Nanobody variants against a phage tail collar domain-containing protein

Target, a phage tail collar domain-containing protein: MYVMLGAITLFAGDYAPQGFAVCDGALLSITKNVKLFSILKTNYGGDGISNFALPKLPSVAGAIYIISTDGYYPSHPMD

Starting nanobody, numbered sequentially along the chain: EVQLVESGGGQVETGGSLRLSCQASGSSGRLIFMAWFRQRPGKEREFVATIYMSSGSTTYGSSVKGRFTISRDNAKSTVYLQMNSLKPEDTAVYYCYADWEDVDSWGQGTQVTVSS

Backbone model:
Amino acid sequence: MYVMLGAITLFAGDYAPQGFAVCDGALLSITKNVKLFSILKTNYGGDGISNFALPKLPSVAGAIYIISTDGYYPSHPMD
Amino acid sequence: EVQLVESGGGQVETGGSLRLSCQASGSSGRLIFMAWFRQRPGKEREFVATIYMSSGSTTYGSSVKGRFTISRDNAKSTVYLQMNSLKPEDTAVYYCYADWEDVDSWGQGTQVTVSS
């Protein structure tokens, strides 16, 4: 089942599954993550030219926050 | 199958204007957004502008905001980049990018050269 692009969830494992990234505040390349950038823009950091940042969300009771990097687009208008 | 056809590149003097266009074709999926990127000499490819095809919502890179305008024509699956007040640092290969629900594609690039 596809999840919504940019959706954040708790995952009980210690790695991000394929199609997800850990919400650890990492800077991602825009050209390699154009889909996710269209959702996050620079709301969580980055230069908005070559990179942007993921949210930084600390683990909860050993679970990690992960964000969908590949999924269906939200039906809400984008700006 | 998927094709992006870029045009409008060329040489212009500082302070001049150019208009780039890019037409997308070959996918049966819904075209979600189109974008322009550029690669300046010796630099990595960088973001210029995006437009969502349904809403028309736009986002611009800080180095071009106020000078460049992205627009679209949904009937032609085409995006435009109007570049005004050009500077030598705008010299780059400009790449069109298109994203459908199930595929994405890059254009071959078009050269823009701004002379001083």

All structures and outcomes here are computed, so each verdict reflects a predicted interface and not a measured affinity.

1. The first variant makes two mutations in the binder's CDR3, D99F and E101D, and is favored by the calculation. Asp99 lay against target Lys35 and hydrogen-bonded to target Tyr73. Phe99 gives up that bond and rests against both residues, plausibly because a nonpolar ring suits the lysine's hydrocarbon stem and the tyrosine's ring. Binder Glu101 only grazed Lys35, and Asp101 makes no lasting contact. Both mutations are carried forward in the best design so far.

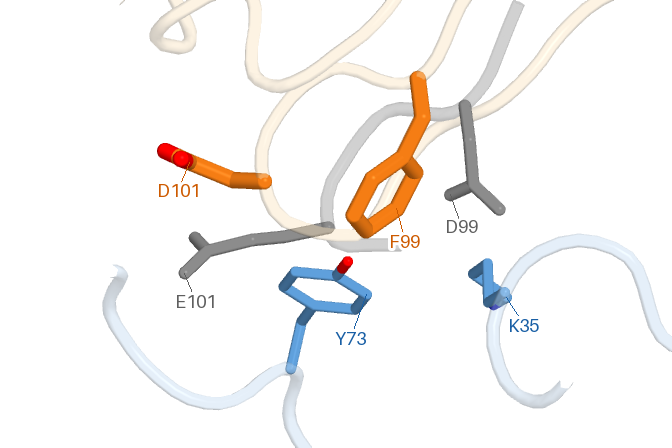
D99F and E101D near target Lys35 and Tyr73, with old side chains in gray, new ones in orange and target residues in blue. The close-ups each come from a single predicted structure, whose polar contacts are dashed; only those that persist from model to model count as bonds in the text.

2. With T59R in CDR2 and Y97D in CDR3, the modelled interface deteriorates sharply. The nanobody can no longer be placed reliably on the target. Binder Thr59 had only brushed target Lys41, while binder Tyr97 covered target Val34. Putting a carboxylate beside that nonpolar side chain is a likely cost, although an arginine near Lys41 may also contribute. Neither mutation is kept.

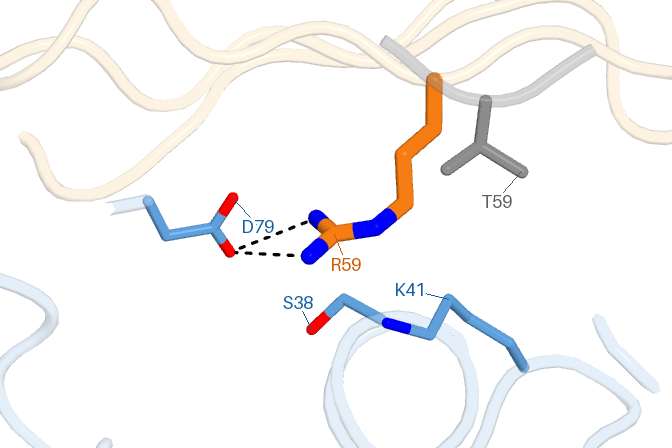
T59R, shown with target Ser38, Lys41 and Asp79.

3. The pair T59K and F99M is expected to hurt. Binder Lys59 makes fuller contact with target Lys41, and Met99 still meets target Lys35 and Tyr73. Binder Ser55 gains a backbone hydrogen bond to target Asp79, and binder Trp106 reaches target Thr31, but binder Tyr52 stops leaning on Tyr73. Bringing like charges together may offset the added contacts, though the methionine could also be responsible. The variant is set aside.

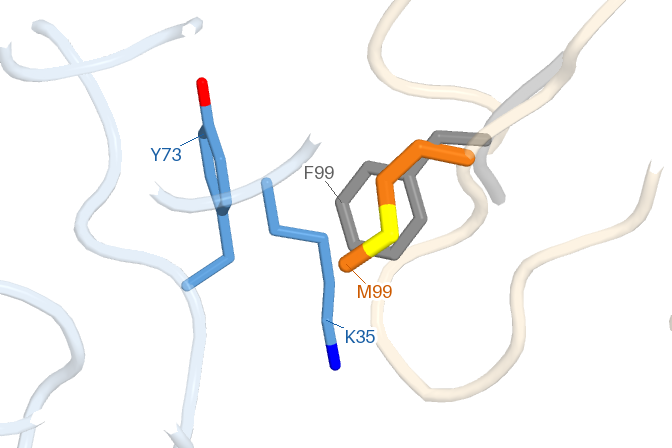
F99M beside target Lys35 and Tyr73.

4. R30K in CDR1, together with Y97I, is strongly disfavored by the calculation. Binder Lys30 loses the arginine's marginal contact with target Asp79, and Ile97 hardly reaches target Val34. Binder Phe99 trades target Tyr73 for Val34, and binder Phe33 picks up target Lys35. In the framework, Arg45 and Trp106 lose target Thr31 and Val34, respectively. Isoleucine is nonpolar but may be too short to replace the tyrosine ring. The best design so far stands.

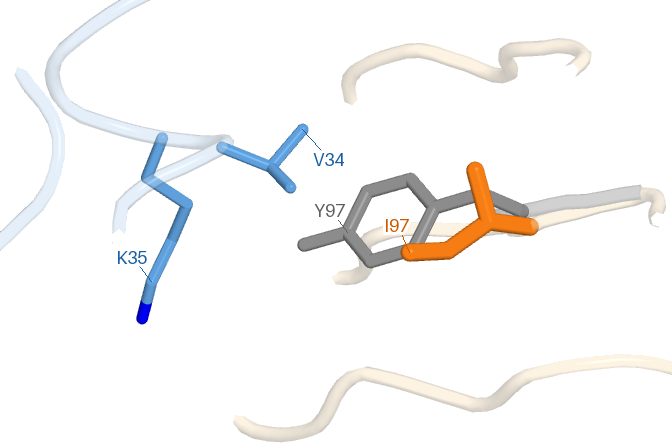
Y97I beside target Val34 and Lys35.

5. When T59W and F99W are introduced, the modelled interface deteriorates. Binder Trp59 spreads over target Phe37 and Lys41, Trp99 keeps target Lys35 and Tyr73, and binder Phe33 also reaches Lys35. However, binder Tyr52 loses its hydrogen bond to Tyr73. The bulkier rings may disturb the fit around that target tyrosine, and their extra surface evidently does not compensate. Both mutations are dropped.

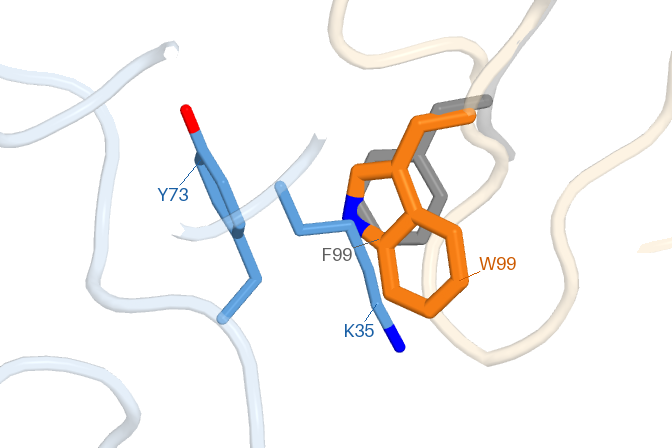
F99W beside target Lys35 and Tyr73.

6. Combining I32W in CDR1 with F99E is expected to hurt considerably. Binder Trp32 still touches target Tyr73, and Glu99 touches target Lys35 and Tyr73, but forms no salt bridge with the lysine. Binder Tyr52 loses both its hydrogen bond and its packing with Tyr73. A partly buried charge at 99, crowding at 32, or both could explain the result. Neither is adopted.

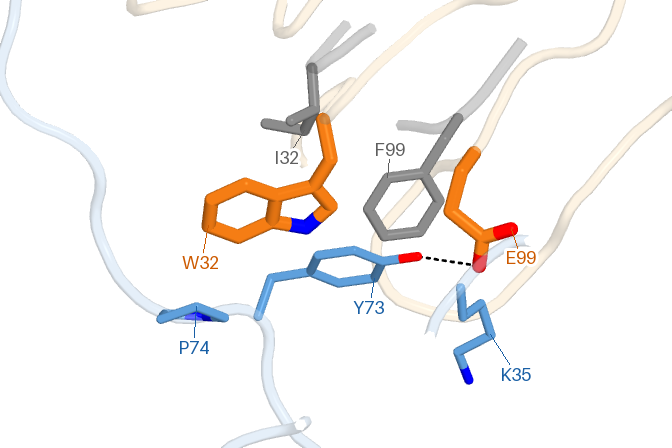
F99E and I32W, shown with target Lys35, Tyr73 and Pro74.

7. The calculation strongly disfavors F33W, in CDR1, paired with Y97V. It finds no dependable binding arrangement. Binder Phe33 had spanned target Val34, Ser38 and Tyr73, with Tyr97 also against Val34. Enlarging one side chain while shrinking the other probably spoils their shared fit around the valine, though their effects cannot be separated. The best design so far is unchanged.

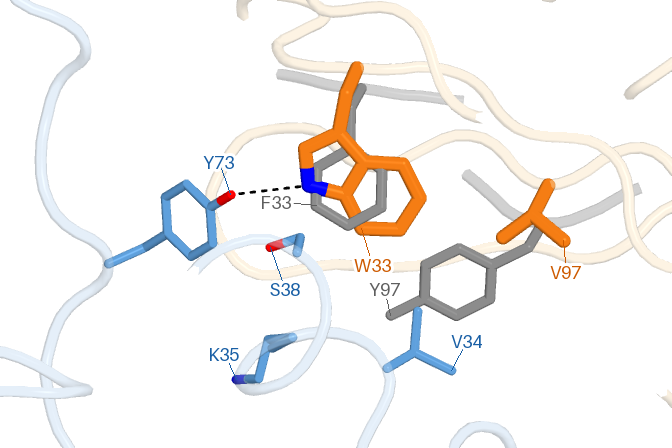
F33W and Y97V, shown with target Val34, Lys35, Ser38 and Tyr73.

8. F33L and Y97L place leucine at the same two positions, and the modelled interface deteriorates markedly. Binder Leu97 keeps target Val34, but Leu33 only skims Val34 and Ser38 and no longer reaches target Tyr73. Binder Phe99 switches from Tyr73 to Val34, binder Trp106 loses Val34, and binder Tyr52 settles against Ser38. Hydrophobicity alone seems insufficient here, and the reach and flat shape of the rings probably matter. Both aromatic residues stay.

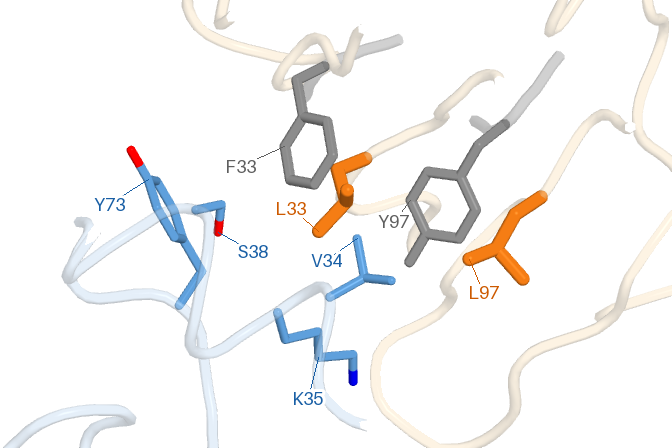
F33L and Y97L, shown with target Val34, Lys35, Ser38 and Tyr73.

9. A variant carrying Y52F in CDR2 and F99D is disfavored by the calculation. Binder Tyr52 hydrogen-bonded to target Tyr73 and the backbone of target Ser38. Phe52 lies against both without those bonds and loses target His76. Binder Asp99 regains its hydrogen bond to Tyr73, and binder Phe33 gains target Lys35. These gains apparently do not repay the loss of the hydroxyl at 52, the ring at 99, or both. The variant is not retained.

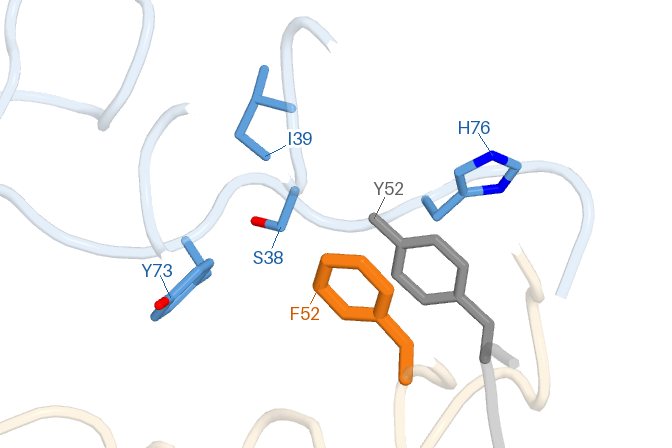
Y52F among target Ser38, Ile39, Tyr73 and His76.

10. I32L with F99W is expected to hurt. Binder Leu32 keeps target Tyr73, Trp99 adds target Leu5 to Lys35 and Tyr73, and binder Tyr52 gains packing on target Ser38. Yet Tyr73 loses its contact with binder Phe33 and its hydrogen bond with Tyr52. That bond also disappeared in variant 5, which suggests that tryptophan at 99 is too large for its surroundings. Neither mutation goes forward.

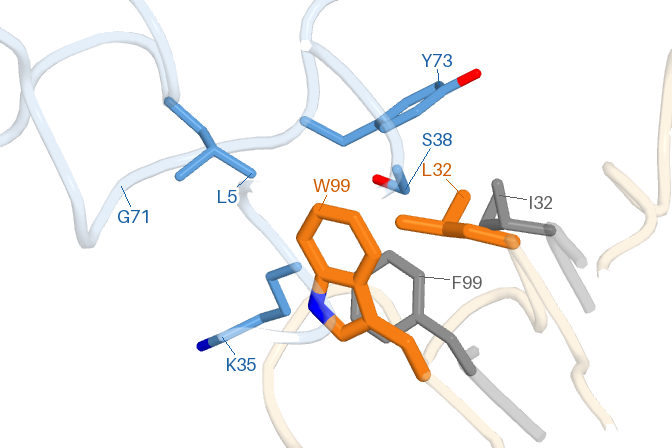
F99W and I32L, shown with target Leu5, Lys35, Ser38, Gly71 and Tyr73.

11. With the CDR3 mutations F99D and D104E, the modelled interface deteriorates. Binder Asp99 touches target Lys35 but loses target Tyr73, and Glu104 gives up a faint contact with Lys35. Because position 104 is peripheral and Asp101 is still present, the result suggests that the gain in variant 1 came mainly from the nonpolar residue at 99. The best design so far remains in place.

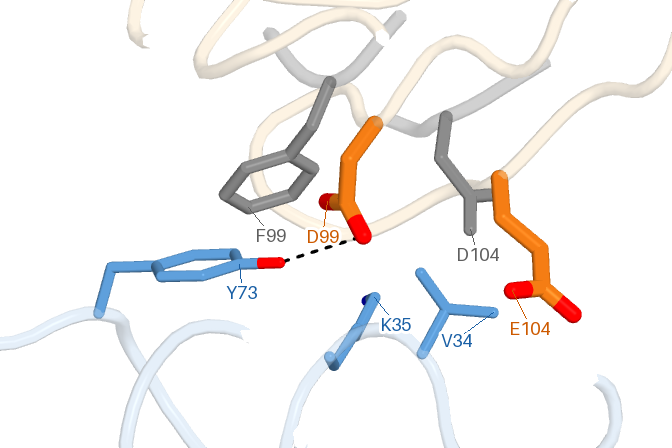
F99D and D104E, shown with target Val34, Lys35 and Tyr73.

12. The calculation is essentially indifferent to R30L combined with Y52H. Binder Leu30 has no persistent target contact, where arginine had grazed Asp79. Binder His52 keeps target His76 but loses the hydrogen bonds to the Ser38 backbone and Tyr73. Those bonds thus appear dispensable, which cautions against blaming earlier setbacks on the lost Tyr73 bond alone. With no clear gain, the variant is not adopted.

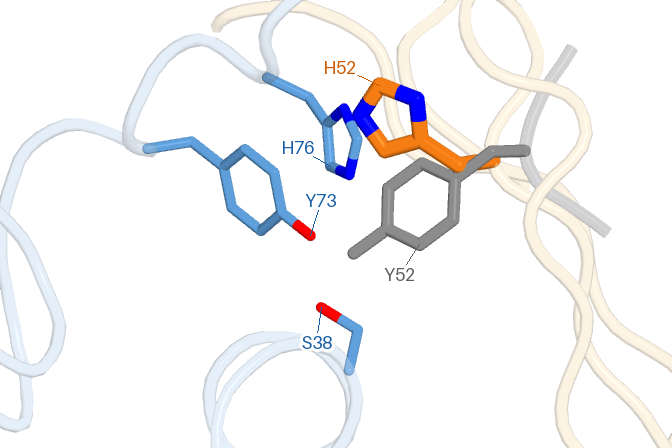
Y52H among target Ser38, Tyr73 and His76.

13. S55R in CDR2, together with F99L, is expected to help. Binder Ser55 touched only target Met78, whereas Arg55 extends along His76, Met78 and Asp79 and forms a salt bridge with Asp79. Binder Leu99 preserves the nonpolar contact with target Lys35 and Tyr73 using a smaller side chain. Binder Trp106 gains target Thr31, while binder Tyr52 loses its packing on Tyr73. Either mutation could supply the benefit, and both enter the best design so far.

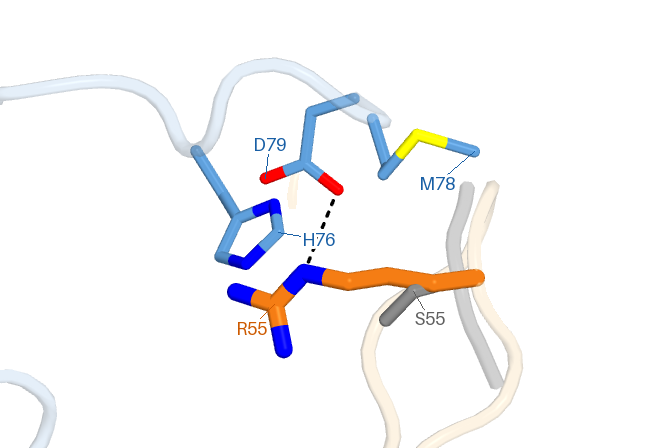
S55R beside target His76, Met78 and Asp79.

14. F33Y and L99P together are heavily disfavored by the calculation. No trustworthy model of the complex emerges. Tyrosine adds a hydroxyl where binder Phe33 fitted among target Val34, Ser38 and Tyr73. Proline removes the leucine's reach toward target Lys35 and Tyr73 and constrains the CDR3 backbone. Either could be disruptive, and both are discarded.

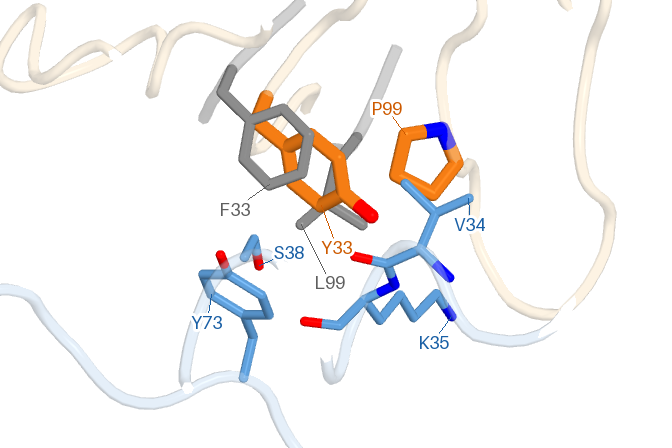
F33Y and L99P, shown with target Val34, Lys35, Ser38 and Tyr73.

15. Y52F with the reversion R55S leaves the modelled interface about as good as before. Binder Phe52 rests on target Tyr73 without the tyrosine's hydrogen bonds. Binder Ser55 keeps target Met78 but loses His76 and the Asp79 salt bridge, and binder Trp106 loses target Thr31. Unless Phe52 compensates, the salt bridge adds little, which points to Leu99 as the more useful mutation in variant 13. The best design so far keeps Tyr52 and Arg55.

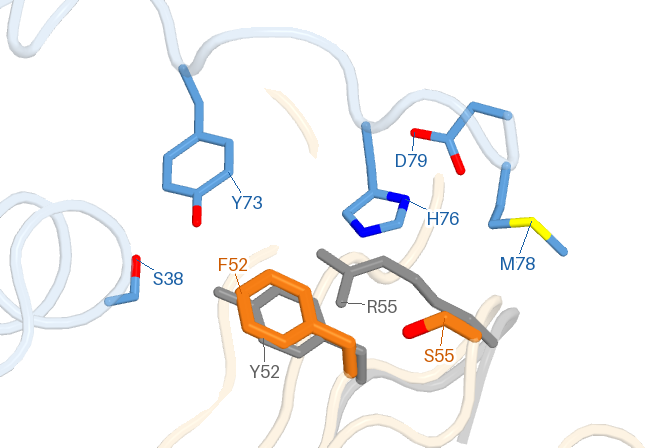
R55S and Y52F, shown with target Ser38, Tyr73, His76, Met78 and Asp79.

16. The combination of R55S and L99D is expected to hurt substantially. Binder Ser55 loses the salt bridge and only grazes target His76 and Met78. Binder Asp99 meets target Lys35 and hydrogen-bonds to target Tyr73, while binder Tyr52 gives up its own Tyr73 bond for closer contact with target Ser38. Since R55S was tolerated in variant 15, replacing leucine with a charged residue is the likelier cause. The variant is not kept.

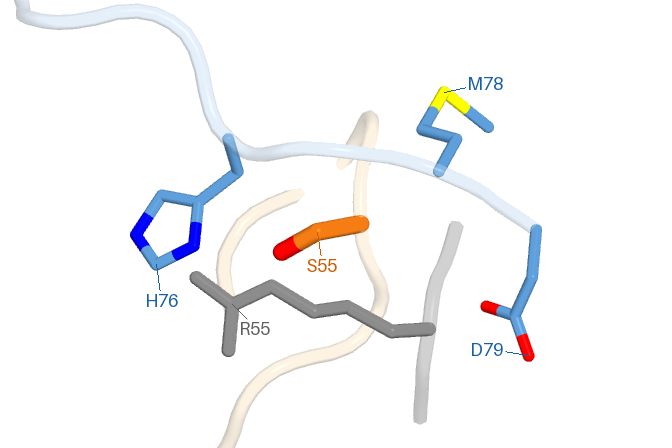
R55S beside target His76, Met78 and Asp79.

The best design overall is variant 13, which carries S55R, D99L and E101D relative to the start and is strongly favored over it, with a confidently predicted interface.

Final sequence: EVQLVESGGGQVETGGSLRLSCQASGSSGRLIFMAWFRQRPGKEREFVATIYMSRGSTTYGSSVKGRFTISRDNAKSTVYLQMNSLKPEDTAVYYCYALWDDVDSWGQGTQVTVSS

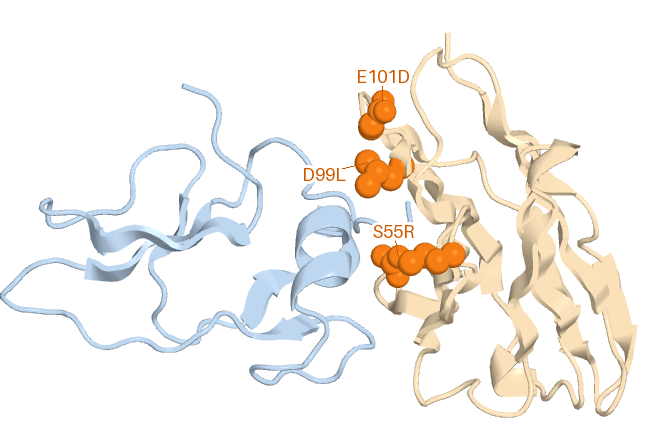
The whole final complex, with the target in pale blue, the binder in pale orange and the side chains that differ from the start as orange spheres.

For this target, the predictions favor close nonpolar packing around its Val34, Lys35 and Tyr73. Binder Phe33 and Tyr97 are best kept, since every variant altering either fares far worse, although each also carries another mutation. Binder position 99 prefers leucine or phenylalanine. Variants with an acid there fare worse despite the nearby lysine, as do those with tryptophan, methionine or proline. Binder Ile32 completes the contact with Tyr73.

The framework supplies the adjoining surface, though it is never mutated. Binder Phe37, Arg45 and Trp106 cover the target patch of Ile30, Thr31 and Val34. Binder Glu46 and Phe47 meet target Ile49, and Phe47 also forms a backbone hydrogen bond with it and touches target Ile30 and Phe37.

The polar contacts appear more forgiving. Binder position 52 accepts tyrosine, phenylalanine or histidine in the combinations tried, and Arg55 complements target Asp79 without seeming essential. Nothing supports a large or positive residue at binder position 59, near target Lys41. Above all, the predictions favor preserving the fit of the nonpolar core over adding bulk or charge to it.